Researcher: What is the target, and where does the binder sit?

Modeller: It is a bacterial aspartyl/asparaginyl/proline hydroxylase domain-containing protein. A 69-residue minibinder lays its strands against the target's strands and neighbouring loops, and extends an acidic tail along them. Every structure and binding change here is a computed prediction, not a measurement.

Researcher: The target sequence is: MSLDNKNIIDLDLKKDQKVLDFSDFQKQDIKFDINKLQEAYNQIVQTRKFDDGGGIAHFGAICLTQIPGDPDSIKGSKARGSYWTKPDKSGKEVTRDVSIDEAAYSEFIPDYENTYFKEVFDALSSKYKLGRVRILLKEPRSTLSWHRDPEPRLHIPIITNPGCLMVIDNVAKHMPADGSVWVTNNVKYHNAFNGGEENRVHLVACVLDYKFN

The starting binder, our first lead, is: MNLKKLKSFIIVSPIDGIEYAILYRMPGSKEPRVILVDKNGDPKIIDADELPDSDEVIEEEITEVDEDE

Take I35S with E64L. Binder I35 rests on target L165, V167 and F193, while binder E64 touches target T143 and hydrogen-bonds to S145. Would you keep this variant or drop it?

Modeller: Drop it; predicted binding suffers badly. No reliable bound arrangement emerges. Serine is probably too small and polar for that hydrophobic patch, but leucine also removes a hydrogen-bonding group, so either edit could be responsible.

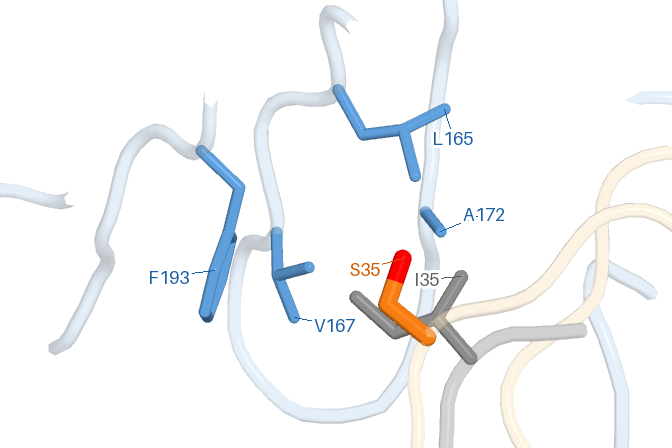
I35S laid onto the earlier pose, with the old side chain gray, the new one orange, and target L165, V167, A172 and F193 blue. The close-ups each come from a single predicted structure, whose polar contacts are dashed; the description keeps to bonds found in a majority of the models.

Researcher: Binder V37 contacts target L165, and binder I46 grazes target I8. Would V37R with I46V raise or lower binding relative to the current lead?

Modeller: Neither; predicted binding stays about level. The arginine reaches target H174 and hydrogen-bonds to the backbone of P162, while the new valine brushes target L13. The new contacts may simply offset the lost one. The starting design stays.

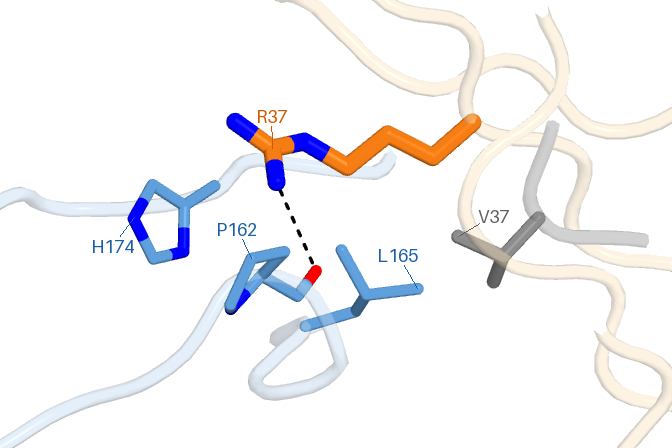
V37R beside target P162, L165 and H174.

Researcher: Is I10L with K44T and T63K likely to hurt? Binder I10 touches target R141 and G195, and binder K44 target I8 and I9. Binder T63 lies against target H58 and S142, pairing backbones with R141 and T143.

Modeller: No, the modelled interaction stays about the same, so none is carried forward. The pose shifts, leucine retains only target R141, and threonine skims target Q17. Lysine keeps the backbone pairing, adding a salt bridge to target E139 and a hydrogen bond to the P140 backbone, without net benefit to this variant.

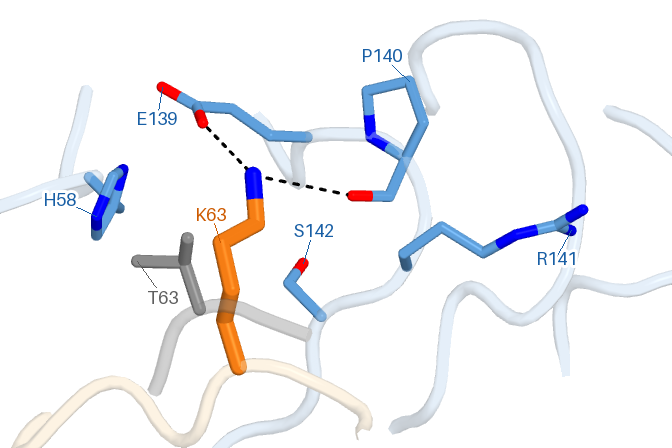
T63K among target H58, E139, P140, R141 and S142.

Researcher: Binder E50 has no stable partner, whereas I10 has target R141 and G195. With I10V and E50D, does the binder hold on any differently?

Modeller: Not really; the predicted hold is much as before, and the current lead stands. The binder repositions, and neither new residue keeps a target contact, suggesting that the packing at position 10 is dispensable.

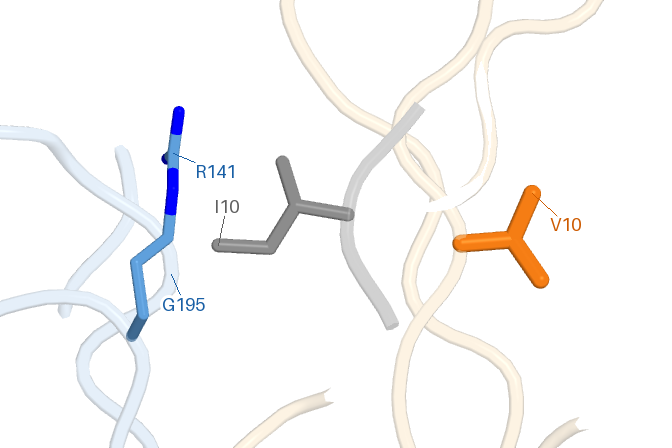
I10V near target R141 and G195.

Researcher: Binder M26 sits in a loop against target W146. M26Q: keep or toss?

Modeller: Keep; predicted binding improves, making this the current lead. Glutamine still lies on target W146. Binder V37 gains contact with target P162, while binder V65 loses its backbone pairing with target S145. An amide may suit a partly exposed spot, but the contacts don't clearly explain the gain.

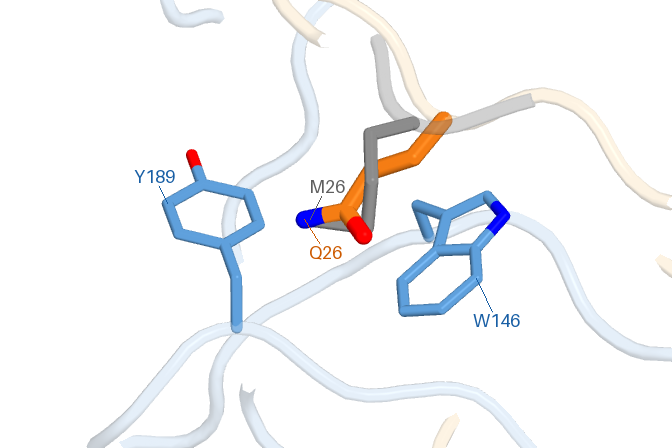
M26Q beside target W146 and Y189.

Researcher: Would you keep or drop I35R with E67Q? Binder I35 covers target L165, V167 and F193, and in the tail E67 now leans on target F59.

Modeller: Drop it; computed binding suffers severely, with no dependable pose. Putting a charge on the hydrophobic patch is a plausible cause, though the tail edit isn't excluded.

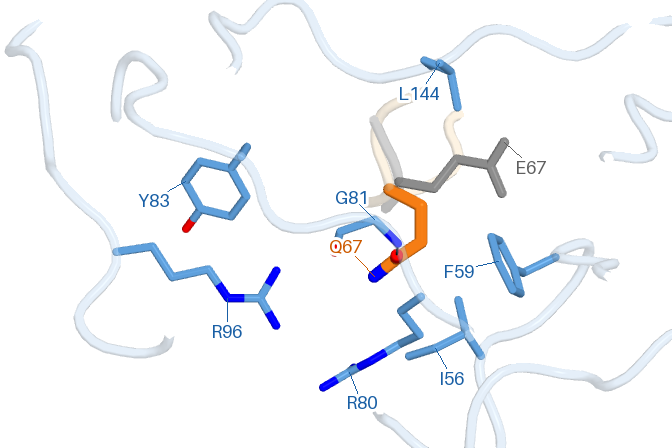
E67Q with nearby target residues including F59, R80 and Y83.

Researcher: Binder I62 touches target R141, S142 and T143. The binder's terminal E69 nestles against target L136, L144 and H155, with salt bridges to K138 and R200. Would I62W with E69L raise or lower binding?

Modeller: Neither; binding is expected to stay about level, so the current lead remains. In a shifted pose, tryptophan reaches target F193, N194 and G195, while leucine only brushes target R80. Binder Y20, I22 and V37 lose contacts. The large ring may compensate for these losses.

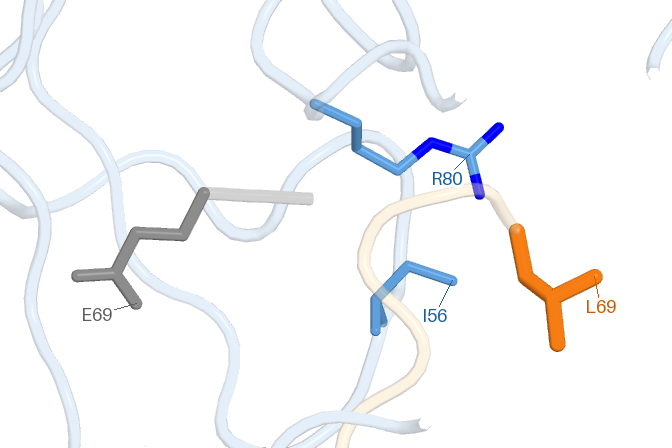
E69L near target I56 and R80, with the old binder laid onto the new pose.

Researcher: Binder Y24, Q26 and P27 all touch target W146, and the tyrosine also meets target F193. Is Y24W with Q26M and P27W likely to hurt?

Modeller: Yes, it is predicted to hurt greatly, leaving no trustworthy pose. The tryptophans may crowd target W146, and losing proline may loosen the loop. The variant also undoes the favorable glutamine edit.

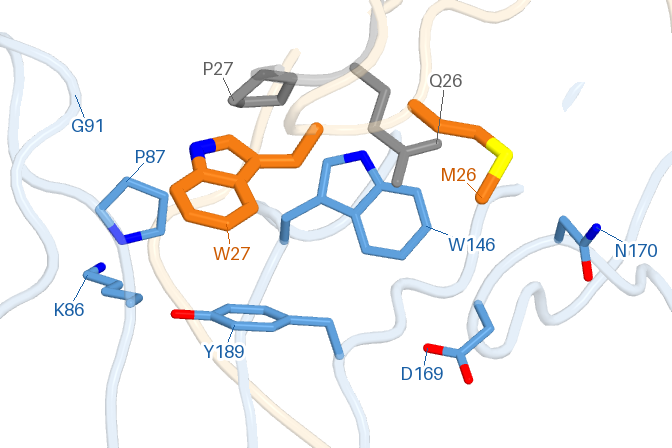
P27W and Q26M with target residues including W146, D169 and Y189.

Researcher: With Q26I, I35N and D66L, does the binder hold on differently? The old residues respectively touch target W146, cover the target's L165, V167 and F193 patch, and graze target I56 and R80.

Modeller: Yes, its predicted hold is far weaker, and its placement becomes uncertain. Again a polar replacement for binder I35 accompanies a large loss, suggesting that the patch needs a hydrophobic partner, although that edit never comes alone.

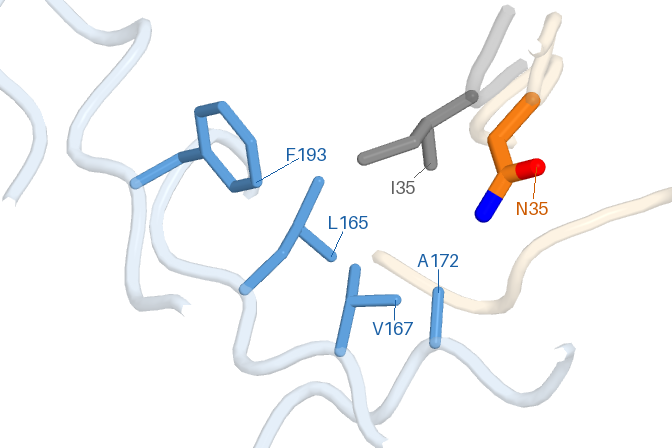
I35N laid onto the earlier pose, by target L165, V167, A172 and F193.

Researcher: Binder T63 touches target H58 and S142 and pairs backbones with R141 and T143; binder E67 rests on target F59. T63P with E67G: keep or toss?

Modeller: Either; predicted binding hardly moves, so the current lead stays. Proline, lacking a backbone NH, loses the bond to target R141 but keeps T143. Glycine makes only glancing contacts. Binder V65 and D68 gain hydrogen bonds to the backbones of target S145 and G81, which may compensate.

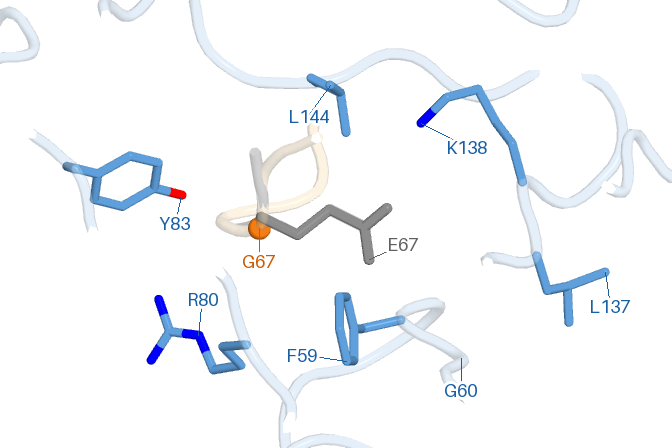
E67G with target residues including F59, Y83 and L144.

Researcher: Would you keep or drop Y24F with I62L and E64Q? Binder Y24 meets target W146 and F193, and binder I62 lies along target R141 to T143. Binder E64 touches target T143 and hydrogen-bonds to S145.

Modeller: Keep it; predicted binding improves greatly, and it becomes the current lead. Phenylalanine and leucine retain their partners, glutamine rests on target T143 and S145, and binder R33 gains a hydrogen bond to the target's D169 backbone. Shedding a hydroxyl and a charge may make burial cheaper, but no single edit can take the credit.

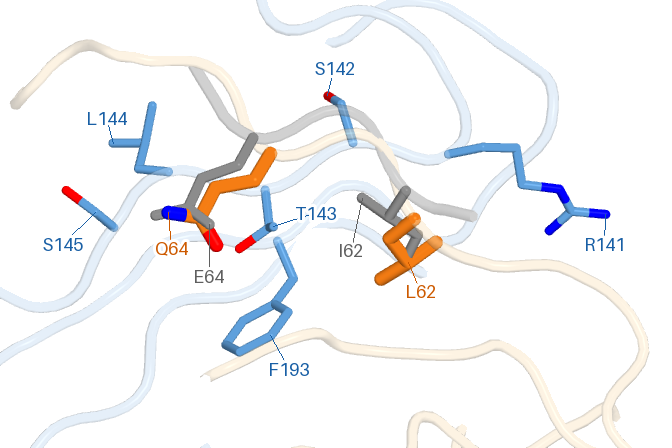
I62L and E64Q along target R141 to S145 and F193.

Researcher: Binder S8, in a loop, touches target F193. Would S8V raise or lower binding?

Modeller: Lower it sharply, by the prediction, so serine stays. Valine finds no lasting contact, binder R33 loses its bond to target D169, and binder T63 leaves target S142. A branched side chain may fit this loop poorly.

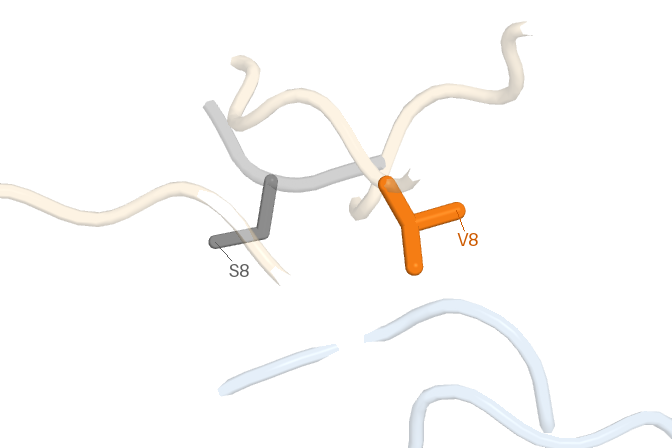
S8V with the old binder laid onto the new pose and no target residue close enough to draw.

Researcher: Is I10L with V65T likely to hurt? Binder I10 touches target R141 and G195. Binder V65 sits on target H58 and F59 and pairs backbones with T143.

Modeller: No, it is predicted to help, and both edits join the current lead. Leucine keeps only target R141. Threonine preserves valine's branched shape and contacts while adding a hydrogen bond to the target's T143 backbone. That bond is a plausible source of the gain, though the edits aren't separated.

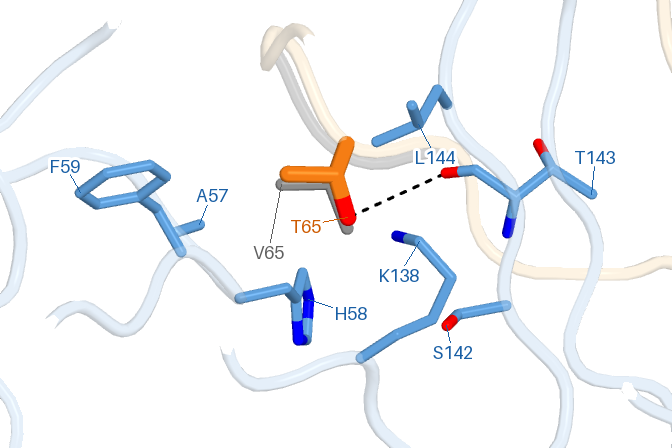
V65T with target residues including H58, F59 and T143.

Researcher: Binder R33 hydrogen-bonds to target N170; binder T63 touches target H58 and pairs with R141 and T143. With R33Q and T63K, does the binder hold on differently?

Modeller: Not really; the computed hold is about the same, and neither is adopted. Glutamine keeps the bond to target N170, and lysine again reaches target E139 and P140. That salt bridge may barely repay the cost of displacing water.

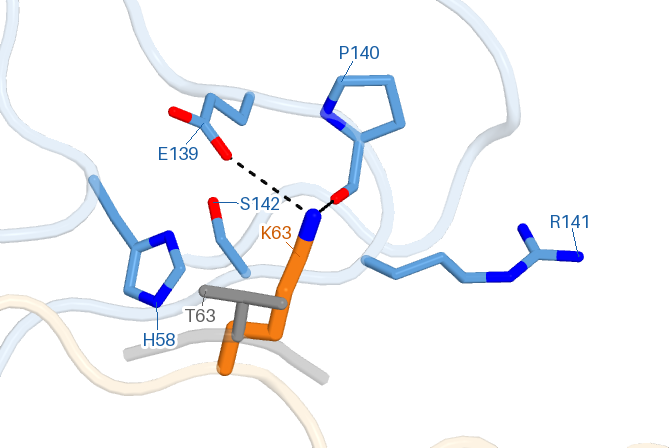
T63K beside target H58 and E139 to S142.

Researcher: R33Q with L62P: keep or toss? Binder R33 bonds to target N170, and binder L62 lies along target R141, S142 and T143.

Modeller: Toss; predicted binding worsens greatly. Glutamine keeps its bond, but proline has no stable contact, the pose shifts, and binder T65 loses its side-chain bond to target T143. Since R33Q also appears in a neutral variant, proline is the likelier cause, perhaps by removing packing and bending the tail.

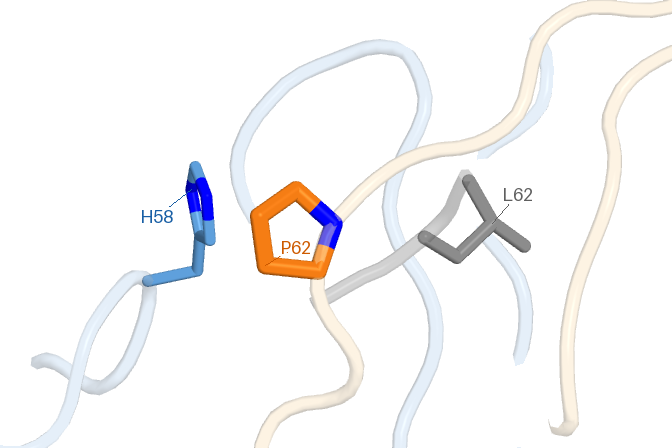
L62P near target H58, with the old binder laid onto the new pose.

Researcher: In the current lead, binder S8 still touches target F193. Would you keep or drop S8V on this background?

Modeller: Drop it; modelled binding suffers. Here valine does touch target T143 and F193, but the pose shifts and binder T65 loses its side-chain hydrogen bond. Valine fares worse with or without contacts of its own, so it probably disturbs how its neighbours sit.

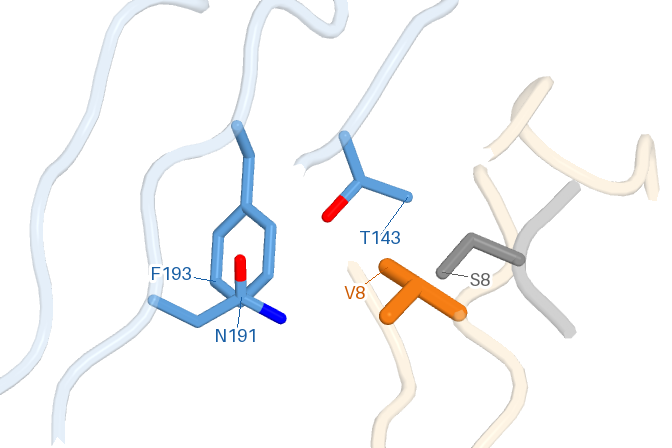
S8V beside target T143, N191 and F193.

Researcher: Binder L6 rests on target W146, to which binder R25 makes a backbone hydrogen bond. Binder T63 meets target H58, R141 and T143. Would L6N with R25I and T63K raise or lower binding?

Modeller: Lower it, the prediction says. Isoleucine keeps the backbone bond and lysine bridges to target E139, but asparagine leaves target W146 and merely skims P87 and D88. Binder T65 also loses its side-chain bond. Uncovering the tryptophan may contribute, though no edit is isolated.

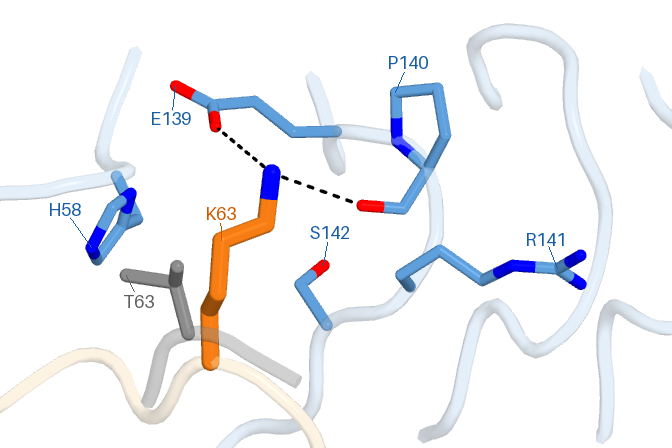
T63K with target H58, E139, P140, R141 and S142.

Researcher: Which design is best overall?

Modeller: The one carrying I10L, Y24F, M26Q, I62L, E64Q and V65T. It is predicted to bind far better than the start, with a confidently modelled interface. Its sequence is: MNLKKLKSFLIVSPIDGIEYAILFRQPGSKEPRVILVDKNGDPKIIDADELPDSDEVIEEELTQTDEDE

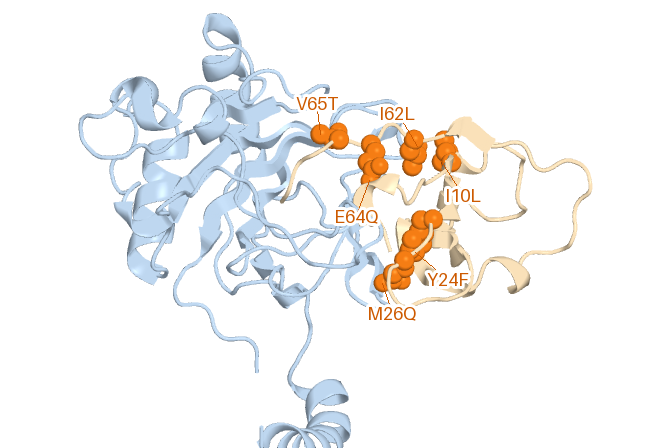
The final complex, with the target pale blue, the binder pale orange and side chains that differ from the start as orange spheres.

Researcher: What does this target want from a binder?

Modeller: The predictions favor hydrophobic cover for target L165, V167 and F193, supplied by binder I35. Around target W146 they favor binder L6, F24 and P27, with glutamine over methionine at 26. The tail should pair backbones with target R141 and T143, preferably carrying a sizeable hydrophobic residue at 62, a neutral amide at 64 and threonine at 65. Most of these preferences are inferred from combined edits.

They disfavor valine at binder position 8 and, less cleanly, polar residues at 35, proline at 62 and added bulk around target W146. Binder positions 10, 37 and 63 appear tolerant, and an extra salt bridge to target E139 brings no evident predicted gain.